Nanobody substitutions against a Bacillota sensor histidine kinase

The target was a HAMP domain-containing sensor histidine kinase from Bacillota, possibly just one domain of the full protein. Its site comprised a helix near the N-terminus and the strand and loops that follow, a surface of mixed hydrophobic, polar and charged side chains.

Target sequence: RIADTILNALSSIHLKAEEKNISIELDIDEKLEIYHDKKWTTEAFFNIIENAVKYTDKGGHINISMAKMDFFTRITISDNGKGINENEINYIFKRFYRSPEVNAIEGVGIGLYLVREIINKQGGYIKVESQRDIGTKFNIYLKN

Starting nanobody: EVQLVESGGGLVQAGGSLRLSCVASGITFRSHLMAWYRQPPGNERDWVATIYKSRTITADSVKGRFTVSRDNAKNTLYLQMNSLEPEDTATYYCWDLRSRIWGQGTLVTVSS

The predicted pose of the binder on its target:
Amino acid sequence: RIADTILNALSSIHLKAEEKNISIELDIDEKLEIYHDKKWTTEAFFNIIENAVKYTDKGGHINISMAKMDFFTRITISDNGKGINENEINYIFKRFYRSPEVNAIEGVGIGLYLVREIINKQGGYIKVESQRDIGTKFNIYLKN
Amino acid sequence: EVQLVESGGGLVQAGGSLRLSCVASGITFRSHLMAWYRQPPGNERDWVATIYKSRTITADSVKGRFTVSRDNAKNTLYLQMNSLEPEDTATYYCWDLRSRIWGQGTLVTVSS
Repeated sequence: RIADTILNALSSIHLKAEEKNISIELDIDEKLEIYHDKKWTTEAFFNIIENAVKYTDKGGHINISMAKMDFFTRITISDNGKGINENEINYIFKRFYRSPEVNAIEGVGIGLYLVREIINKQGGYIKVESQRDIGTKFNIYLKN
Repeated sequence: EVQLVESGGGLVQAGGSLRLSCVASGITFRSHLMAWYRQPPGNERDWVATIYKSRTITADSVKGRFTVSRDNAKNTLYLQMNSLEPEDTATYYCWDLRSRIWGQGTLVTVSS
């Protein structure tokens, strides 16, 4: 069940969201079953949600929703944060890209590259929509 | 207007069991992302379990010992705690992540 994978990804970050007083809303079909790699897909969702918490101001909001389509199920992870800088948006999926803020955090600097790799290997794809001062939306498409 | 009230805490011997309740008012929480947390004396809050509709997940430290459930008719979230250990001593809170509402907590003390 894809809902369990989403809950696993949330289990490690919702304390950080609470520290920033960020609300989290789920609007997903908890019974929907989709063939996927549970461990790696959890990692992909975690990286996206962690970024959403990082770039969303105190008192902000994160929404996770789902839409079943003919050939794909779309998982949408959106925030009402600062959005992605226009000079970064073409680079966020590049291997070894690190924004200046991420350099202060211990990590490998391949989070979103890994996310796209994980989703693509399962026959899906990922799209990002972001607008400065409005927020960021990641659409993850998984094959039905 | 939304209120969460925990109850069921108390003093219990190691190896014992306790069932906590969290009663919600002002909302119907069946579609909300809800969680149990605990705060040991002098320490930070730790995540215990999360529930969304019929799906639940528990922290590794309590897996197999604690079970989260709910009764939608009573608008109540439960935490069944079995095989309690002194390390489980904490104030337990329920939390509605959608509305950012915490309960006031219920103290659980596990003596050896």

Residues were numbered sequentially along each chain, without an antibody numbering scheme. All structures, and all gains, losses and ties in binding, were computed rather than measured. Each mutant was built on the working design, the best up to that point, and compared with it.

In the model, R55A with L97N appeared to leave the nanobody better at binding. In CDR2, R55 had formed a salt bridge with target D4 but sat near the like charge of target R1. Alanine shed both and kept a contact with target E30, so relief of repulsion may have helped. In CDR3, L97 had rested against target H14 and I24, whereas asparagine held only a hydrogen bond to the I24 backbone. Binder T50 and S54 gained hydrogen bonds, while binder R98 lost its salt bridge to target E25. Neither substitution could be credited alone, and both entered the working design.

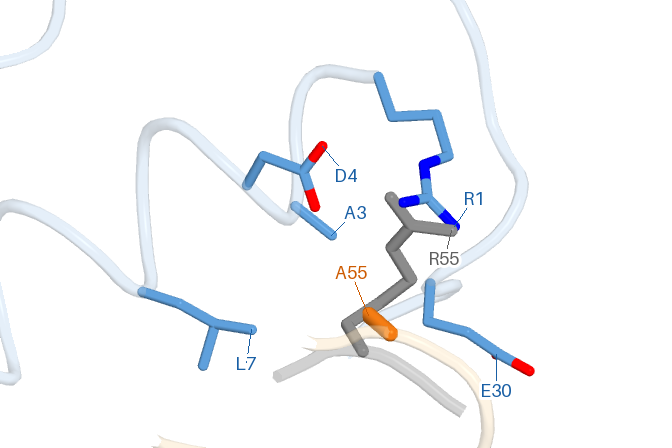
R55A near target R1, D4 and E30, with the old side chain gray, the new one orange and target residues blue. Dashes in these pictures mark polar contacts in a single prediction; the discussion ignores those that don't recur across predictions.

With Y52R and S54L in CDR2, the complex was predicted to form far less readily. Y52 had lain against target L7, L26, I28 and E30 and hydrogen-bonded to the backbone of L26 and I28, while S54 had bonded to E30. The mutant could not be placed reliably on the target, so its contacts were unknown. Exchanging a ring for a charged chain in a largely hydrophobic patch was a plausible cause. The pair was dropped.

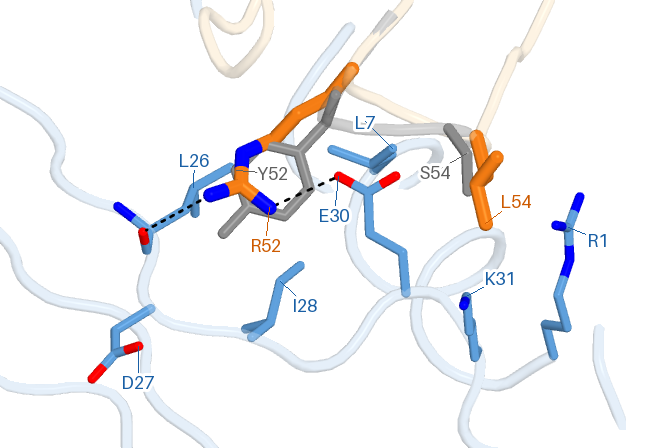
Y52R and S54L near target L7, L26, I28 and E30.

There was reason to expect that L33Y with I57V would make binding stronger. L33, in CDR1, had only grazed the target. The larger tyrosine reached target L10, H14 and L26 and hydrogen-bonded to H14, which also gained a bond from binder N97. In CDR2, valine kept isoleucine's contacts with target D4, L7 and N8. The new contacts pointed to the tyrosine, although it was not tested alone. Both substitutions joined the working design.

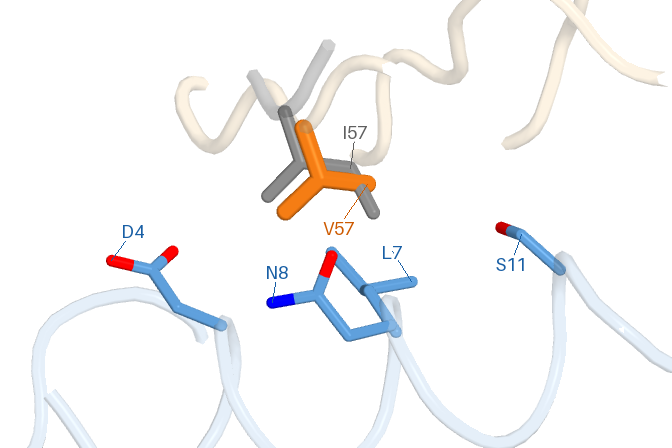
I57V beside target D4, L7 and N8.

S54E with T58P, both in CDR2, seemed inconsequential for predicted binding. Glutamate replaced serine's hydrogen bond to target E30 with a salt bridge to target K31, but brought its negative charge close to E30, and these effects may have cancelled. Position 58 only brushed target N8 as either threonine or proline. The working design was unchanged.

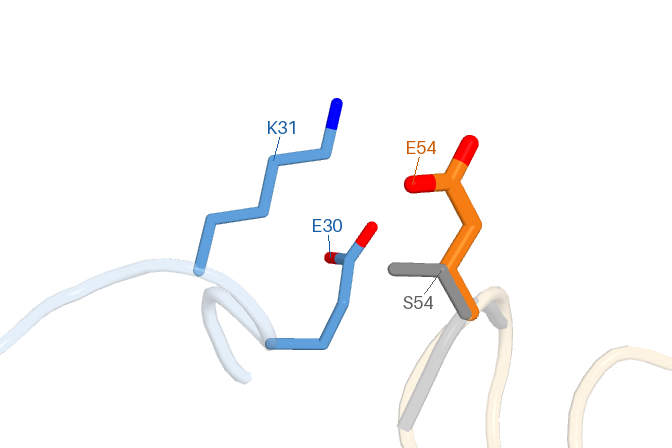
S54E beside target E30 and K31.

T56V and R100P appeared to leave the modelled nanobody much worse at binding. Position 56, in CDR2, stayed at the fringe near target D4. In CDR3, R100 had made a salt bridge with target E18, a hydrogen bond to N21 and contact with S23. Proline, short and uncharged, scarcely reached E18, and binder N97 also lost its bond to target H14. Removing the arginine was the likelier cause, and neither substitution was kept.

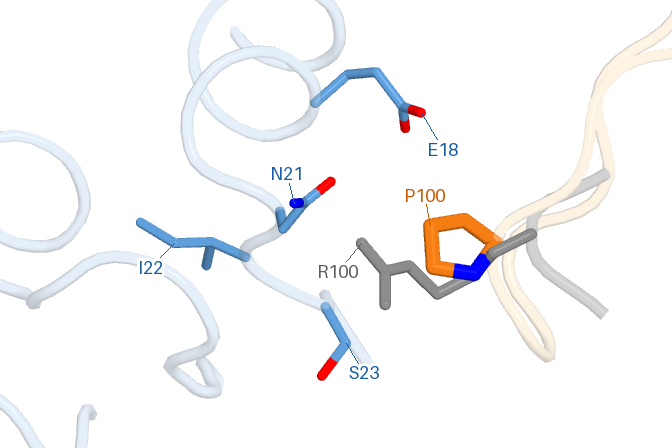
R100P near target E18, N21 and S23.

When S54E was paired with R98K, the complex was expected to form about as readily as before. E54 again lay between attraction to target K31 and repulsion from target E30. Position 98, in CDR3, had no lasting contact with the target as arginine or lysine, which probably explained its tolerance of the swap. The pair was not adopted.

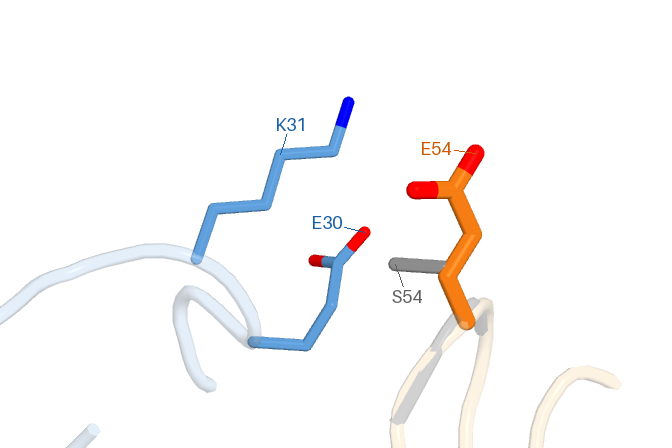
S54E with target E30 and K31.

V57R with W95R was expected to make binding much weaker. R57 hydrogen-bonded to target N8 but gave up valine's contacts with D4 and L7. In CDR3, the tryptophan ring that had rested on target E18 gave way to a salt bridge with it. Binder T50 lost its bond to target S11, and binder K53 its bond to the target I28 backbone. The new polar contacts apparently could not repay the lost fit, and the mutant was set aside.

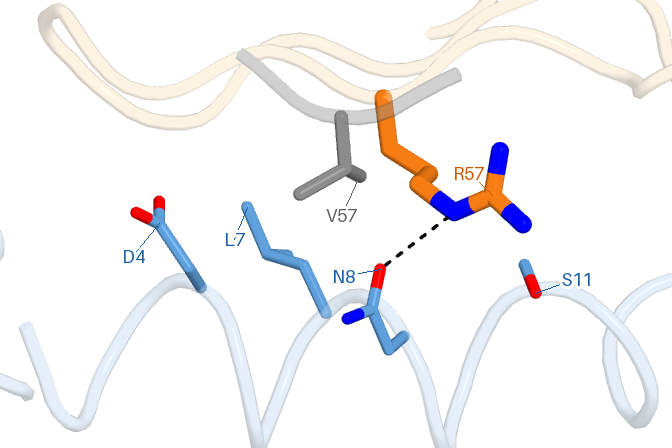
V57R beside target D4, L7 and N8.

Placing T50S and S54I in CDR2 seemed highly unfavorable to predicted binding. Serine kept a hydroxyl group but did not maintain threonine's bond to target S11. I54 leaned against target E30 and K31, with no side-chain group able to hydrogen-bond. Binder K53 traded its bond to the target I28 backbone for a salt bridge with E30, and binder A55 lost touch with E30, suggesting that the loop had shifted. Both substitutions were discarded.

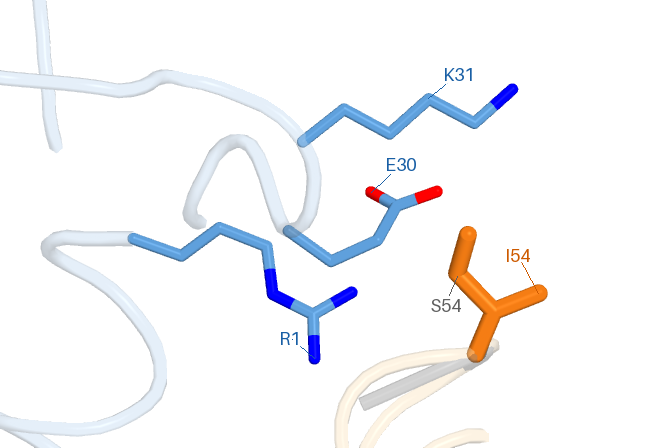
S54I beside target E30 and K31.

In the model, Y33F with W95K left the nanobody far poorer at binding. Phenylalanine still met target H14 and L26, but lost L10 and, lacking a hydroxyl, the hydrogen bond to H14. Binder N97 lost its bonds to H14 and the I24 backbone too. K95 formed a salt bridge with target E18, as R95 had, again without rescuing the mutant. Either substitution could have done the damage, and neither was retained.

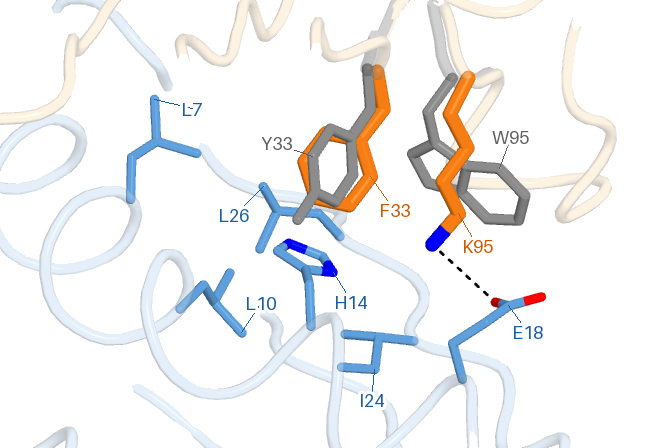
Y33F and W95K near target L10, H14, E18 and L26.

With S54Q and T58P, the complex was predicted to form just about as readily. Glutamine only skimmed target E30 and K31, and proline made no persistent contact. Serine's hydrogen bond to E30 therefore looked dispensable, at least with another polar residue in its place. The working design stayed as it was.

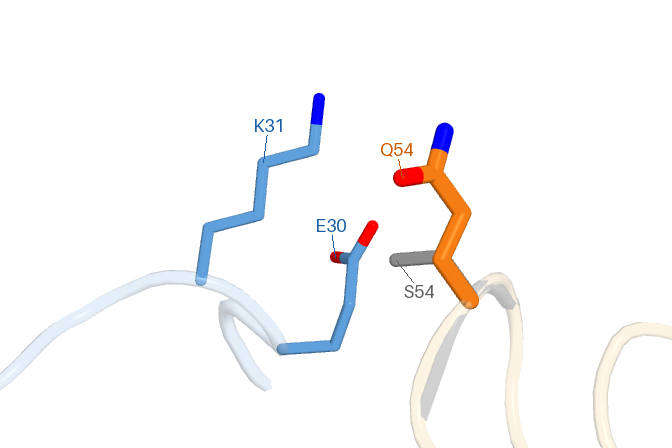
S54Q near target E30 and K31.

There was reason to expect weaker binding from Y52F with T58G. Phenylalanine preserved the ring's contacts with target L7, L26, I28 and E30, but the hydrogen bonds to the L26 and I28 backbone disappeared with the hydroxyl. G58 remained peripheral. The missing hydroxyl was the simplest explanation, although glycine might also have loosened the loop. The pair was not carried forward.

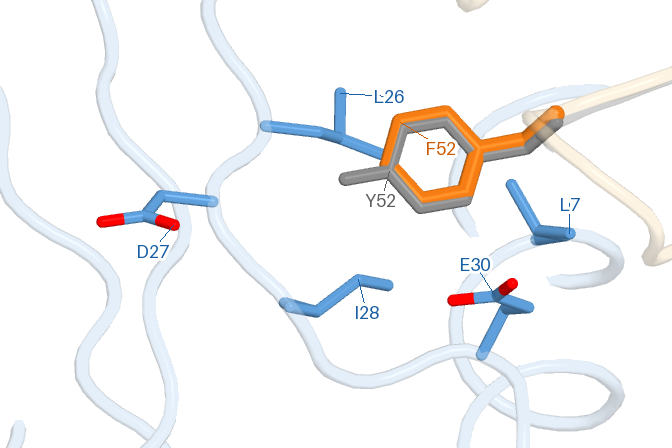
Y52F among target L7, L26, I28 and E30.

Y33H together with S54I seemed strongly unfavorable to modelled binding. The smaller histidine ring touched target H14 and L26 but neither reached L10 nor bonded to H14, and binder N97 lost its H14 bond as well. As in the earlier I54 mutant, binder K53 let go of the target I28 backbone and binder A55 left E30. The repeat suggested that isoleucine disturbed CDR2, though its share of the loss was unknown. The mutant was dropped.

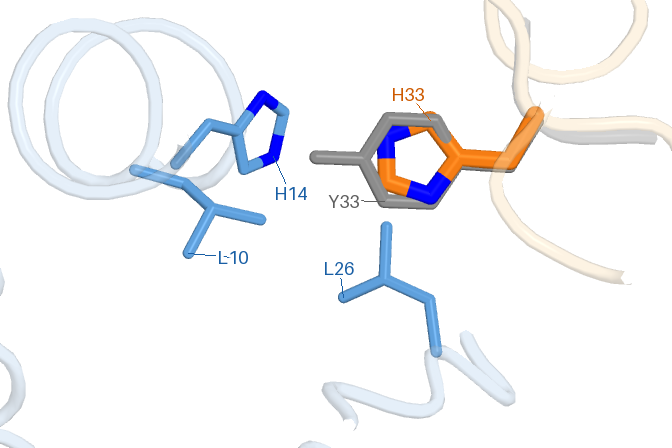
Y33H beside target L10, H14 and L26.

T50N and R100K appeared, in the model, to leave the nanobody much less able to bind. N50 bonded to the backbone of target L7 instead of to S11. Lysine retained arginine's contacts with target N21 and S23 but not the salt bridge to E18, perhaps because its single amino group could not span the distance that a broad guanidinium did. Binder W95 lost contact with E18 too. Neither substitution was kept.

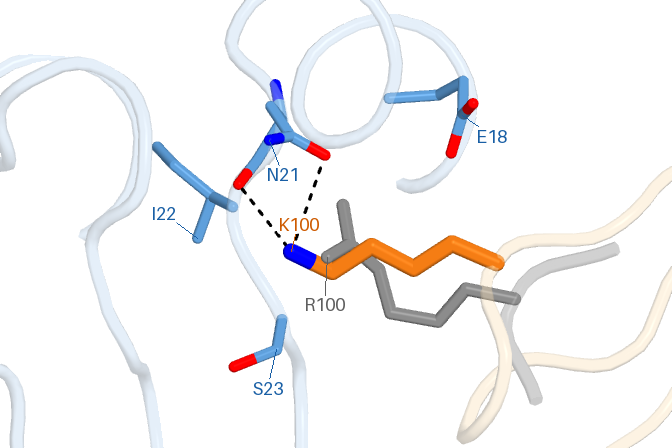
R100K near target E18, N21 and S23.

When the binder carried Y33F and A55K, its complex was expected to form far less readily. F33 rested on target L10 and L26 but lost H14, as did binder N97, and a new bond from framework residue Y37 to H14 did not make up the difference. K55 restored the salt bridge to target D4 along with the like-charge approach to R1, much as in the starting design. Both changes plausibly hurt, and the working design stood.

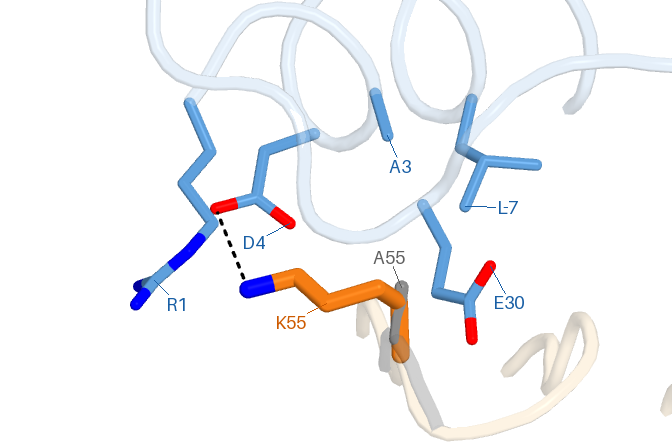
A55K near target R1, D4, L7 and E30.

Y52F with S54Q was expected to make binding weaker. F52 still lay against target L7, L26 and I28, but lost E30 and again made no hydrogen bonds to the backbone. Q54 had only slight contact with target E30 and K31. Because S54Q had been tolerated earlier, this result strengthened the case that the Y52 hydroxyl mattered. The pair was left out.

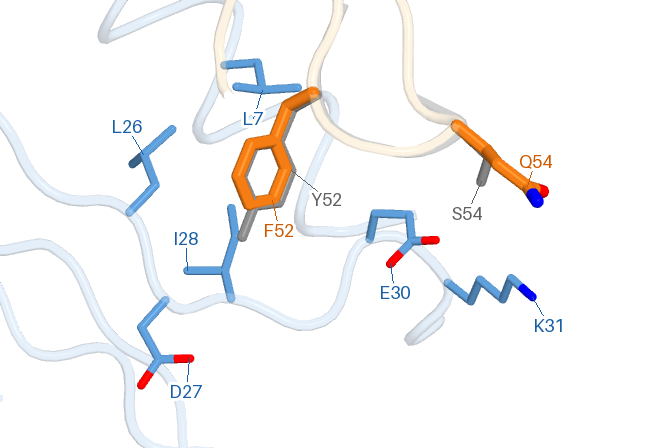
Y52F and S54Q near target L26, I28, E30 and K31.

V57A with W95N seemed very unfavorable to predicted binding. Alanine reached target L7 but no longer D4 or N8, and asparagine made no sustained contact where tryptophan had covered target E18. Binder T50, K53 and N97 also lost hydrogen bonds. Shrinking both side chains probably removed support for their neighbors, and the substitutions were not adopted.

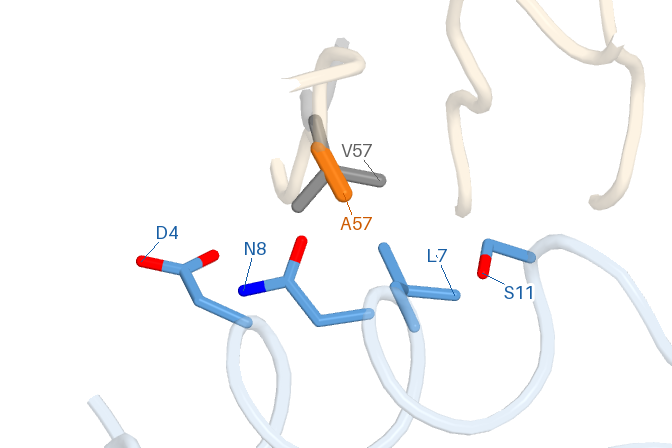
V57A beside target D4, L7 and N8.

The best design overall carried L33Y, R55A, I57V and L97N. It was predicted to bind far better than the starting nanobody, and its interface was modelled with confidence.

Final nanobody: EVQLVESGGGLVQAGGSLRLSCVASGITFRSHYMAWYRQPPGNERDWVATIYKSATVTADSVKGRFTVSRDNAKNTLYLQMNSLEPEDTATYYCWDNRSRIWGQGTLVTVSS

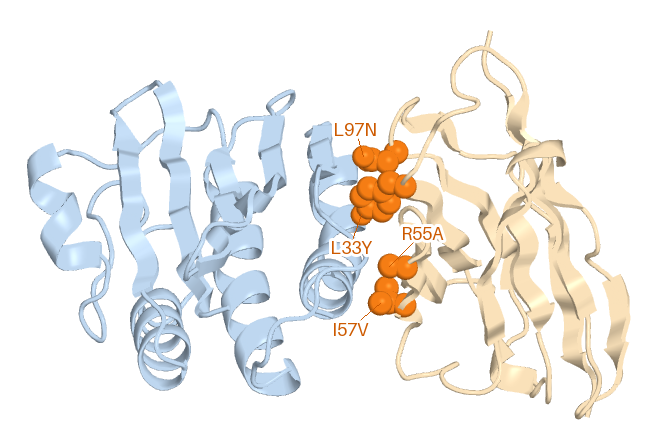
The final complex, with the target pale blue, the binder pale orange and side chains that differ from the start shown as orange spheres.

Overall, the predictions favored tyrosine at binder positions 33 and 52, each combining a ring against target leucines with a hydrogen-bonding hydroxyl. Y33 bonded to target H14, supported by binder N97, and Y52 to the backbone of target L26 and I28. Around target E18 they favored the broad ring of W95 and the long, charged reach of R100. Along the target helix they favored T50 bonding to S11 and a compact, branched hydrophobic residue such as V57 against L7. Position 55 fared best small and uncharged, while 54 accepted serine, glutamate or glutamine, and the peripheral positions 58 and 98 tolerated proline and lysine respectively.

The predictions argued against removing either tyrosine hydroxyl, replacing W95 or R100, putting a positive charge at 55 near target R1, or placing a bulky hydrophobic residue at 54. Because substitutions came in pairs, these preferences were inferences, but in no mutant that improved on the working design was a new salt bridge part of the predicted gain.